Target, arsenate reductase (glutaredoxin) from Bacteroidota: MMIQILHNNRCSKSRCALQYLENEHIAHQVIPYLENPLNKEELRELINKLGITPEALVRKNEAVYKEHYQDKTFSDEEWISILTENPILIERPIVIKGNKAVIGRPLETVVELLKA

Starting nanobody, numbered sequentially along the chain rather than by an antibody scheme: EVQLQASGGGLVQAGGSLRLSCAASRSISRSYYMGWYRQAPGKQRELVASISGGGTTNYPDSVKGRFAISRDNAENTVYLQMNSLKPEDTAVYYCNTFRLFEPAFWGQGTQVTVSS

Predicted complex (target, then binder):
């Protein structure tokens, strides 16, 4: 019913997902998570809705990952702390529908979520 | 439970301006977003503007540059300044407040009518 999108305006995939929602006239709420970061409890709930590990949410091409976290092993709770402290590491866009969420890469994942 | 009171609608000529306000019945924490939406007859409700507790704003392309949302946390009030109004902006305007993963609280609507 209610749709929320974690959005980064500097990211083309994130803009693509947002434009899809707008073009289809799908009511949604935009979450600018870089400027207003998720706390740990919110991130845990997001990961649960995604159905993935915290590590799977990590953008490994970011400088902060390569400088500080590459080639190291962390527990799920440690990854949650890292992602909370470094929101740029969170993969985007993320579209949330009720108890489910998807990473909108490719856009078809968003289309399939919205059909379910 | 939060009650929201929207006001400021009315009739205005194209090119004119209106300022909407929406007062919350109690303090809204910084974890809550506030937003303005509109619904024209026969159309779905669409986002017009949102603002985070920290002041981060978001607008769809249809109103960007013409509309400005602001929030006064001390007065628990959100405002929508609407400039360069067009007949296409005619709708019932609703305010809401929400946080990630939770259903929004909605105010009653206020009618905005823009004559050509």

All structures and binding outcomes here are computed predictions, not measurements.

## Variant 1: F101E

With F101E, the binder was predicted to bind the target far more weakly than the starting design did. F101, in the binder's CDR3, had rested against target residues E42, E45, L46, K49 and I96, while its backbone formed a hydrogen bond to the target's Q4. The glutamate variant gave no reliable pose.

Despite the charged residues, this site can suit a nonpolar ring, because the carbon stems of glutamate and lysine offer greasy surface alongside leucine and isoleucine. Glutamate probably sacrificed that packing while bringing a negative charge near the target's E42 and E45. F101 stayed.

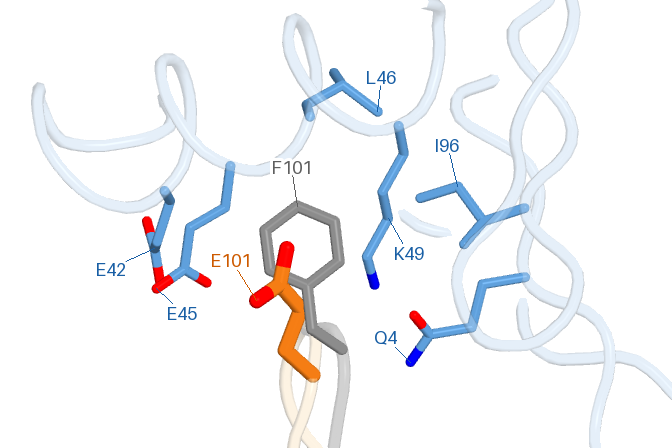
F101E near Q4, E42, E45, L46, K49 and I96, with the old side chain in gray, the new one in orange and target residues in blue. These views use one predicted model apiece and draw its polar contacts as dashes; the description keeps to bonds found in a majority of the models.

## Variant 2: F101W

F101W was expected to lower affinity relative to the starting design, though less severely than glutamate. Tryptophan kept the aromatic character of the position, yet this complex could not be modelled with confidence either. A plausible reading is that the space by the target's L46 and I96 fitted a single ring better than a fused pair. The substitution was dropped.

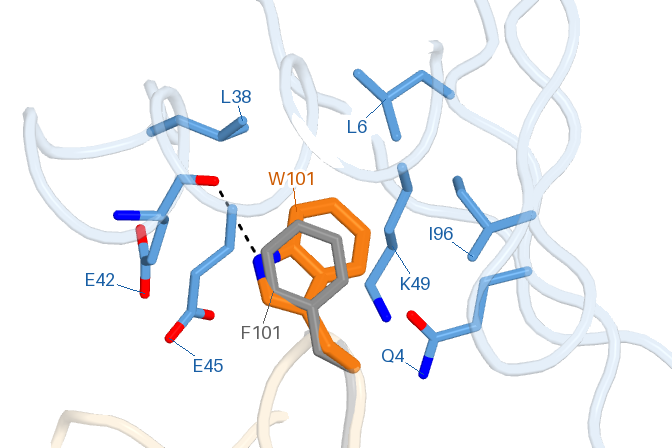
F101W with target residues Q4, L6, L38, E42, E45, K49 and I96.

## Variant 3: F101R

Against the starting design, F101R likely lost on binding by a wide margin. Arginine could in principle pair with the target's E42 or E45, but no dependable pose emerged. Since both charges had fared badly, the site seemed to need nonpolar packing more than a partner for its acidic residues. Phenylalanine was kept.

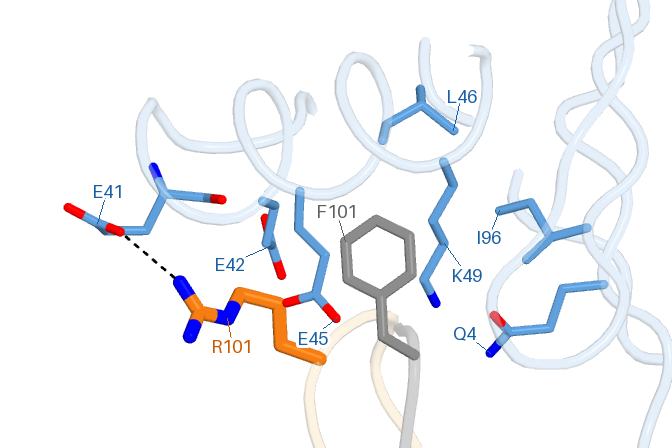
F101R with target residues Q4, E41, E42, E45, L46, K49 and I96.

## Variant 4: S50G

With S50G in place, the binder roughly matched the starting design in predicted binding. Neither serine nor glycine at this CDR2 position touched the target consistently, so removing the side chain apparently cost the interface little. With no gain to keep, S50 remained.

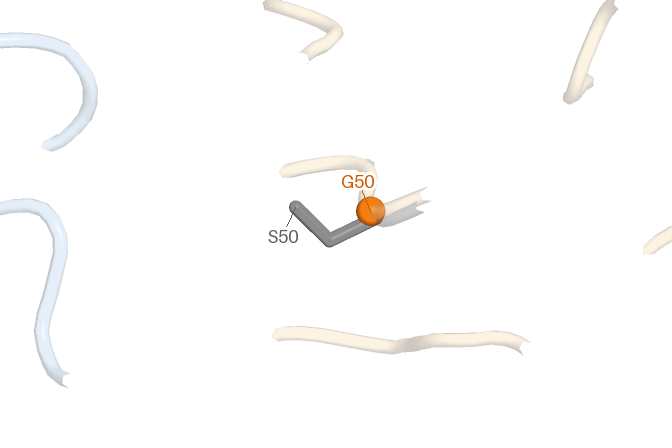
S50G, with the old binder laid onto the new pose and no target residue close enough to be drawn.

## Variant 5: N58Y

N58Y brought a large predicted improvement over the starting design. The asparagine, in CDR2, had made no lasting contact, whereas tyrosine reached the target's L18 and V30. Its longer, flatter side chain probably covered hydrophobic surface that a short amide could not use.

The binder's framework also gained contacts: Y37 formed a hydrogen bond to the backbone of target H28, and W106 settled against target M2. Some of the benefit may therefore have come from better seating of the whole binder. N58Y was carried forward as the best design so far.

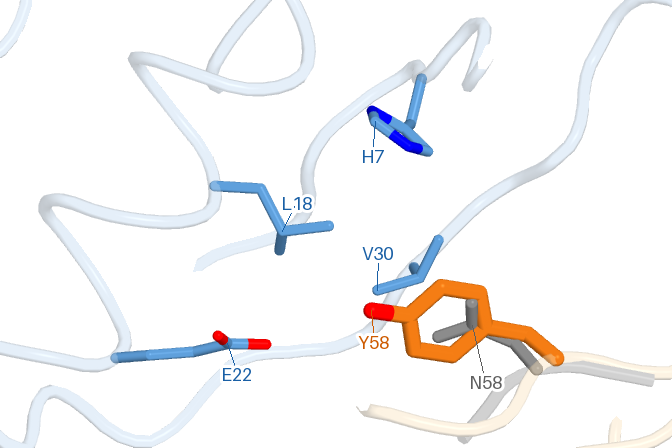
N58Y with target residues H7, L18, E22 and V30.

## Variant 6: L100Q

Per the model, L100Q probably impaired recognition severely compared with the N58Y design. This CDR3 leucine had lain against the target's I31, L38 and E42, and glutamine kept only I31. Elsewhere, the binder's Y33 and F98 lost touch with I31, and its R99 lost a backbone hydrogen bond to target Q4.

A polar amide is a poor match for isoleucine and leucine, and the wider losses suggested that L100 also helped hold its neighbours in place. The leucine was retained.

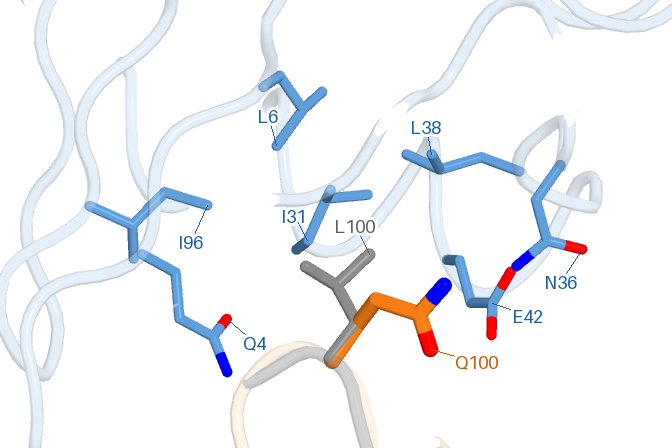
L100Q with target residues Q4, L6, I31, N36, L38, E42 and I96.

## Variant 7: R99N

When R99N was made, the binder was predicted to bind far worse than the best design so far. The CDR3 arginine had engaged the target through a backbone hydrogen bond to Q4, and the asparagine variant had no trustworthy pose. Asparagine has the same backbone groups, so that contact alone did not explain the result. The arginine side chain may have supported the loop's shape or complemented nearby negative charge, and it stayed.

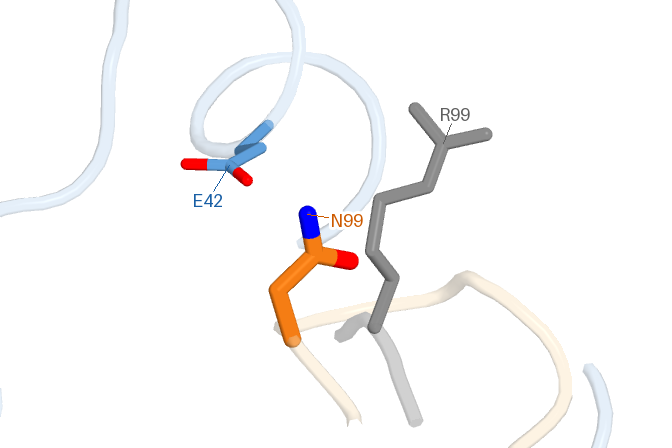
R99N with target residue E42.

## Variant 8: A104P

A104P was expected to raise affinity above that of the best design so far. The alanine, late in CDR3, had only grazed the target's Q29, while proline sat against the target's M2. Proline offers a nonpolar ring suited to methionine and also restricts the backbone, so added packing, a stiffer loop or both could have contributed. The best design so far now carried N58Y+A104P.

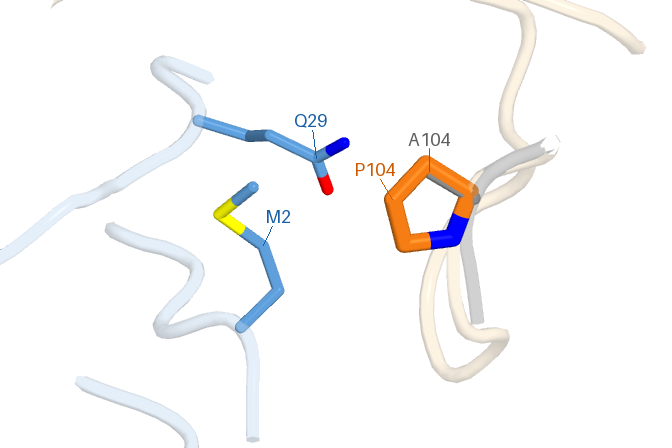
A104P with target residues M2 and Q29.

## Variant 9: L100S

Against the N58Y+A104P design, L100S likely lost heavily on binding. Where leucine had made firm contact with the target's I31, L38 and E42, serine merely brushed those residues and Q4. The binder's F101 picked up target L38, but its F98 lost I31.

Serine is small and polar, while glutamine is longer and polar, and both fared badly. Together they suggested that this spot needed hydrophobic bulk, so L100 was kept.

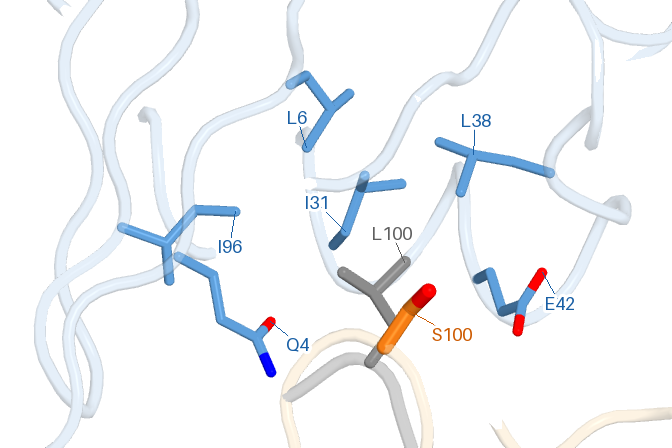
L100S with target residues Q4, L6, I31, L38, E42 and I96.

## Variant 10: R99Y

With R99Y in place, the binder fell far short of the best design so far in predicted binding. The backbone hydrogen bond to target Q4 survived. However, the binder's Y33 lost its hydrogen bond to target N36, Y37 lost its bond to the backbone of target H28, and T56 came away from target P32.

As with asparagine, the arginine side chain seemed to matter indirectly, perhaps by positioning CDR3, although the contacts did not reveal how. R99 remained.

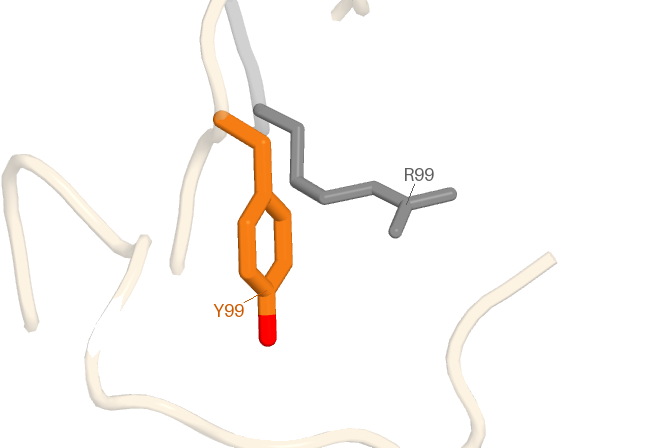
R99Y, with no target residue close enough to be drawn.

## Variant 11: F101Y

F101Y was a large predicted step back from the best design so far. Tyrosine preserved phenylalanine's packing and its backbone bond to target Q4, and even added hydrogen bonds to the backbone of target E42 and L46. Meanwhile, the binder's P104 and W106 both lost target M2.

Accommodating the hydroxyl may have displaced the loop, and burying a polar group carries a cost that new hydrogen bonds do not always repay. All the replacements at this position were consistent with a snug, nonpolar site, and F101 stayed.

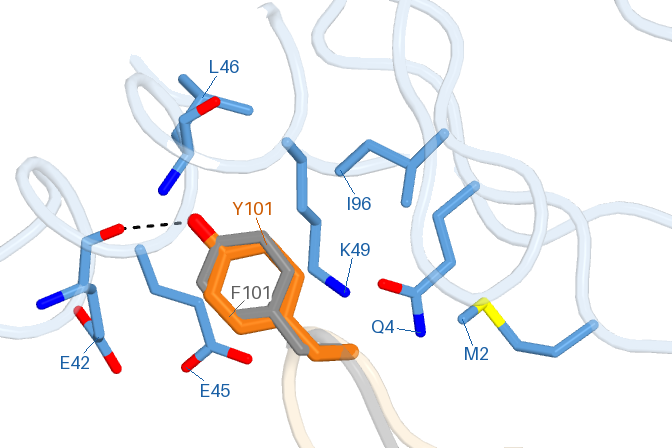
F101Y with target residues M2, Q4, E42, E45, L46, K49 and I96.

## Variant 12: F98L

According to the model, F98L probably weakened recognition greatly relative to the best design so far. Leucine at this CDR3 position still touched the target's Q29 and I31, but the binder shifted. Its R30 gained a salt bridge to target E42, and its Y32 met target I31 and N36. In exchange, binder Y33 lost I31 and its hydrogen bond to N36, and binder Y37 lost its bond to the H28 backbone.

A broad aromatic face may have been needed to seat the binder on this target strand. The substitution was discarded.

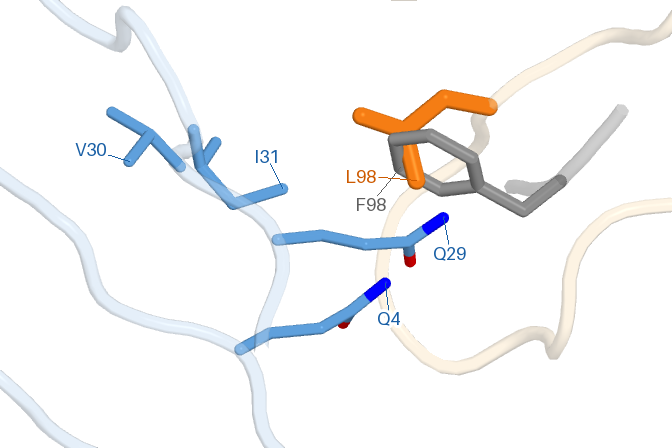
F98L with target residues Q4, Q29, V30 and I31.

## Variant 13: Y58H

Given Y58H, the binder was predicted to bind about as well as the best design so far. The smaller histidine ring held on to the target's V30 but no longer reached L18. Taken with the earlier gain over asparagine, this suggested that a ring against V30 mattered more than the extra reach. Y58 was kept.

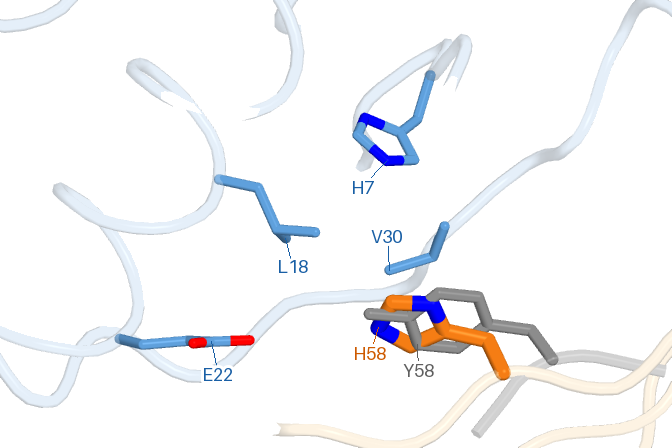
Y58H with target residues H7, L18, E22 and V30.

## Variant 14: Y33W

Y33W was expected to leave affinity about level with the best design so far. The CDR1 tyrosine had lain against the target's I31 and P32 and formed a hydrogen bond to N36. Tryptophan kept the packing and replaced that bond with surface contact to N36. Its larger ring may have made up for the lost bond, but there was no clear advantage, and Y33 remained.

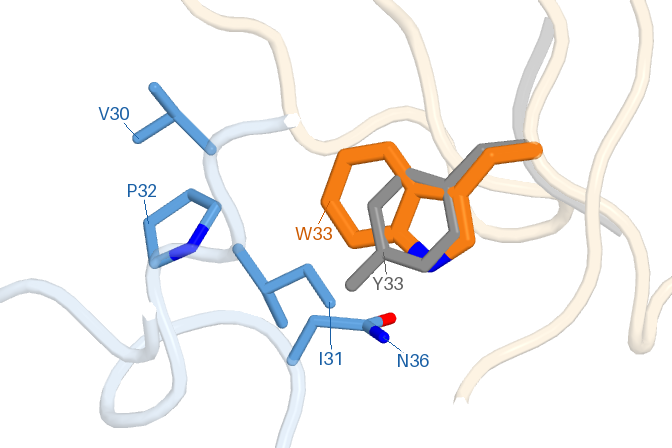
Y33W with target residues V30, I31, P32 and N36.

## Variant 15: S52N

Compared with the best design so far, S52N likely lost a great deal of binding. The CDR2 serine had only skimmed the target's N36. Asparagine made a backbone hydrogen bond to it, and the pose moved. Binder Y58 gained target P32 and E35, and binder E102 gained a backbone bond to target Q4. However, binder Y33 lost P32 and its bond to N36, while Y37 lost its bond to the H28 backbone.

The larger side chain may have crowded this edge of the interface and pushed the binder into a poorer arrangement. S52 stayed.

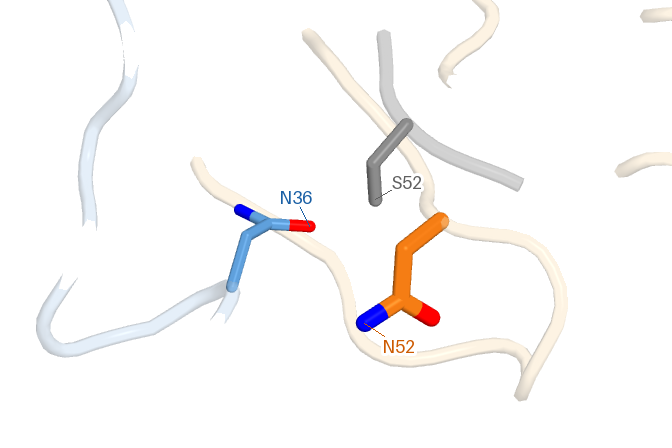
S52N with target residue N36.

## Variant 16: F98W

With F98W in place, the binder outperformed the best design so far in predicted binding. Tryptophan touched the same target residues as phenylalanine, Q29 and I31, so new partners did not account for the gain. Its wider ring probably covered them more fully, which also fitted the poor result with the smaller, nonaromatic leucine. F98W was carried forward.

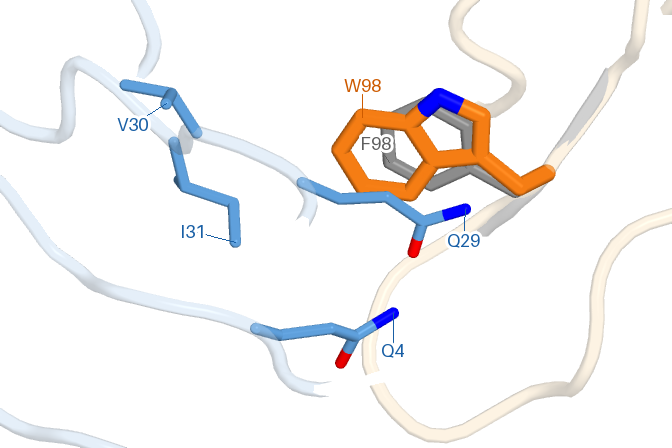
F98W with target residues Q4, Q29, V30 and I31.

## The resulting design

The best design overall carried N58Y+F98W+A104P. It had a confidently modelled interface and was predicted to bind far better than the starting nanobody.

Final sequence: EVQLQASGGGLVQAGGSLRLSCAASRSISRSYYMGWYRQAPGKQRELVASISGGGTTYYPDSVKGRFAISRDNAENTVYLQMNSLKPEDTAVYYCNTWRLFEPPFWGQGTQVTVSS

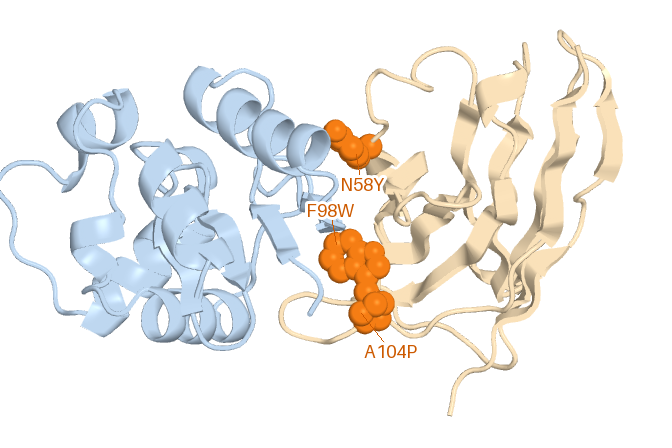
The whole final complex, with the target in pale blue, the binder in pale orange and the side chains that differ from the start as orange spheres.

## What this target wants

The predictions favored a hydrophobic CDR3 with each side chain matched to its site. That meant phenylalanine at binder position 101 by target L46 and I96, leucine at 100 by I31 and L38, tryptophan at 98 over Q29 and I31, and proline at 104 against M2. Arginine was preferred at 99, although its only contact was through the backbone.

Outside CDR3, they favored tyrosine or histidine at binder position 58 against target V30, tyrosine or tryptophan at 33 by P32 and N36, and a small serine at 52. Framework residues Y37 and W106 added contacts at the target's H28 and M2, though neither was varied.

They argued against charge, a hydroxyl or extra bulk at 101, polar side chains at 100, and a smaller aliphatic residue at 98. A new hydrogen bond or salt bridge was no guarantee of better predicted binding when established contacts were lost along the way.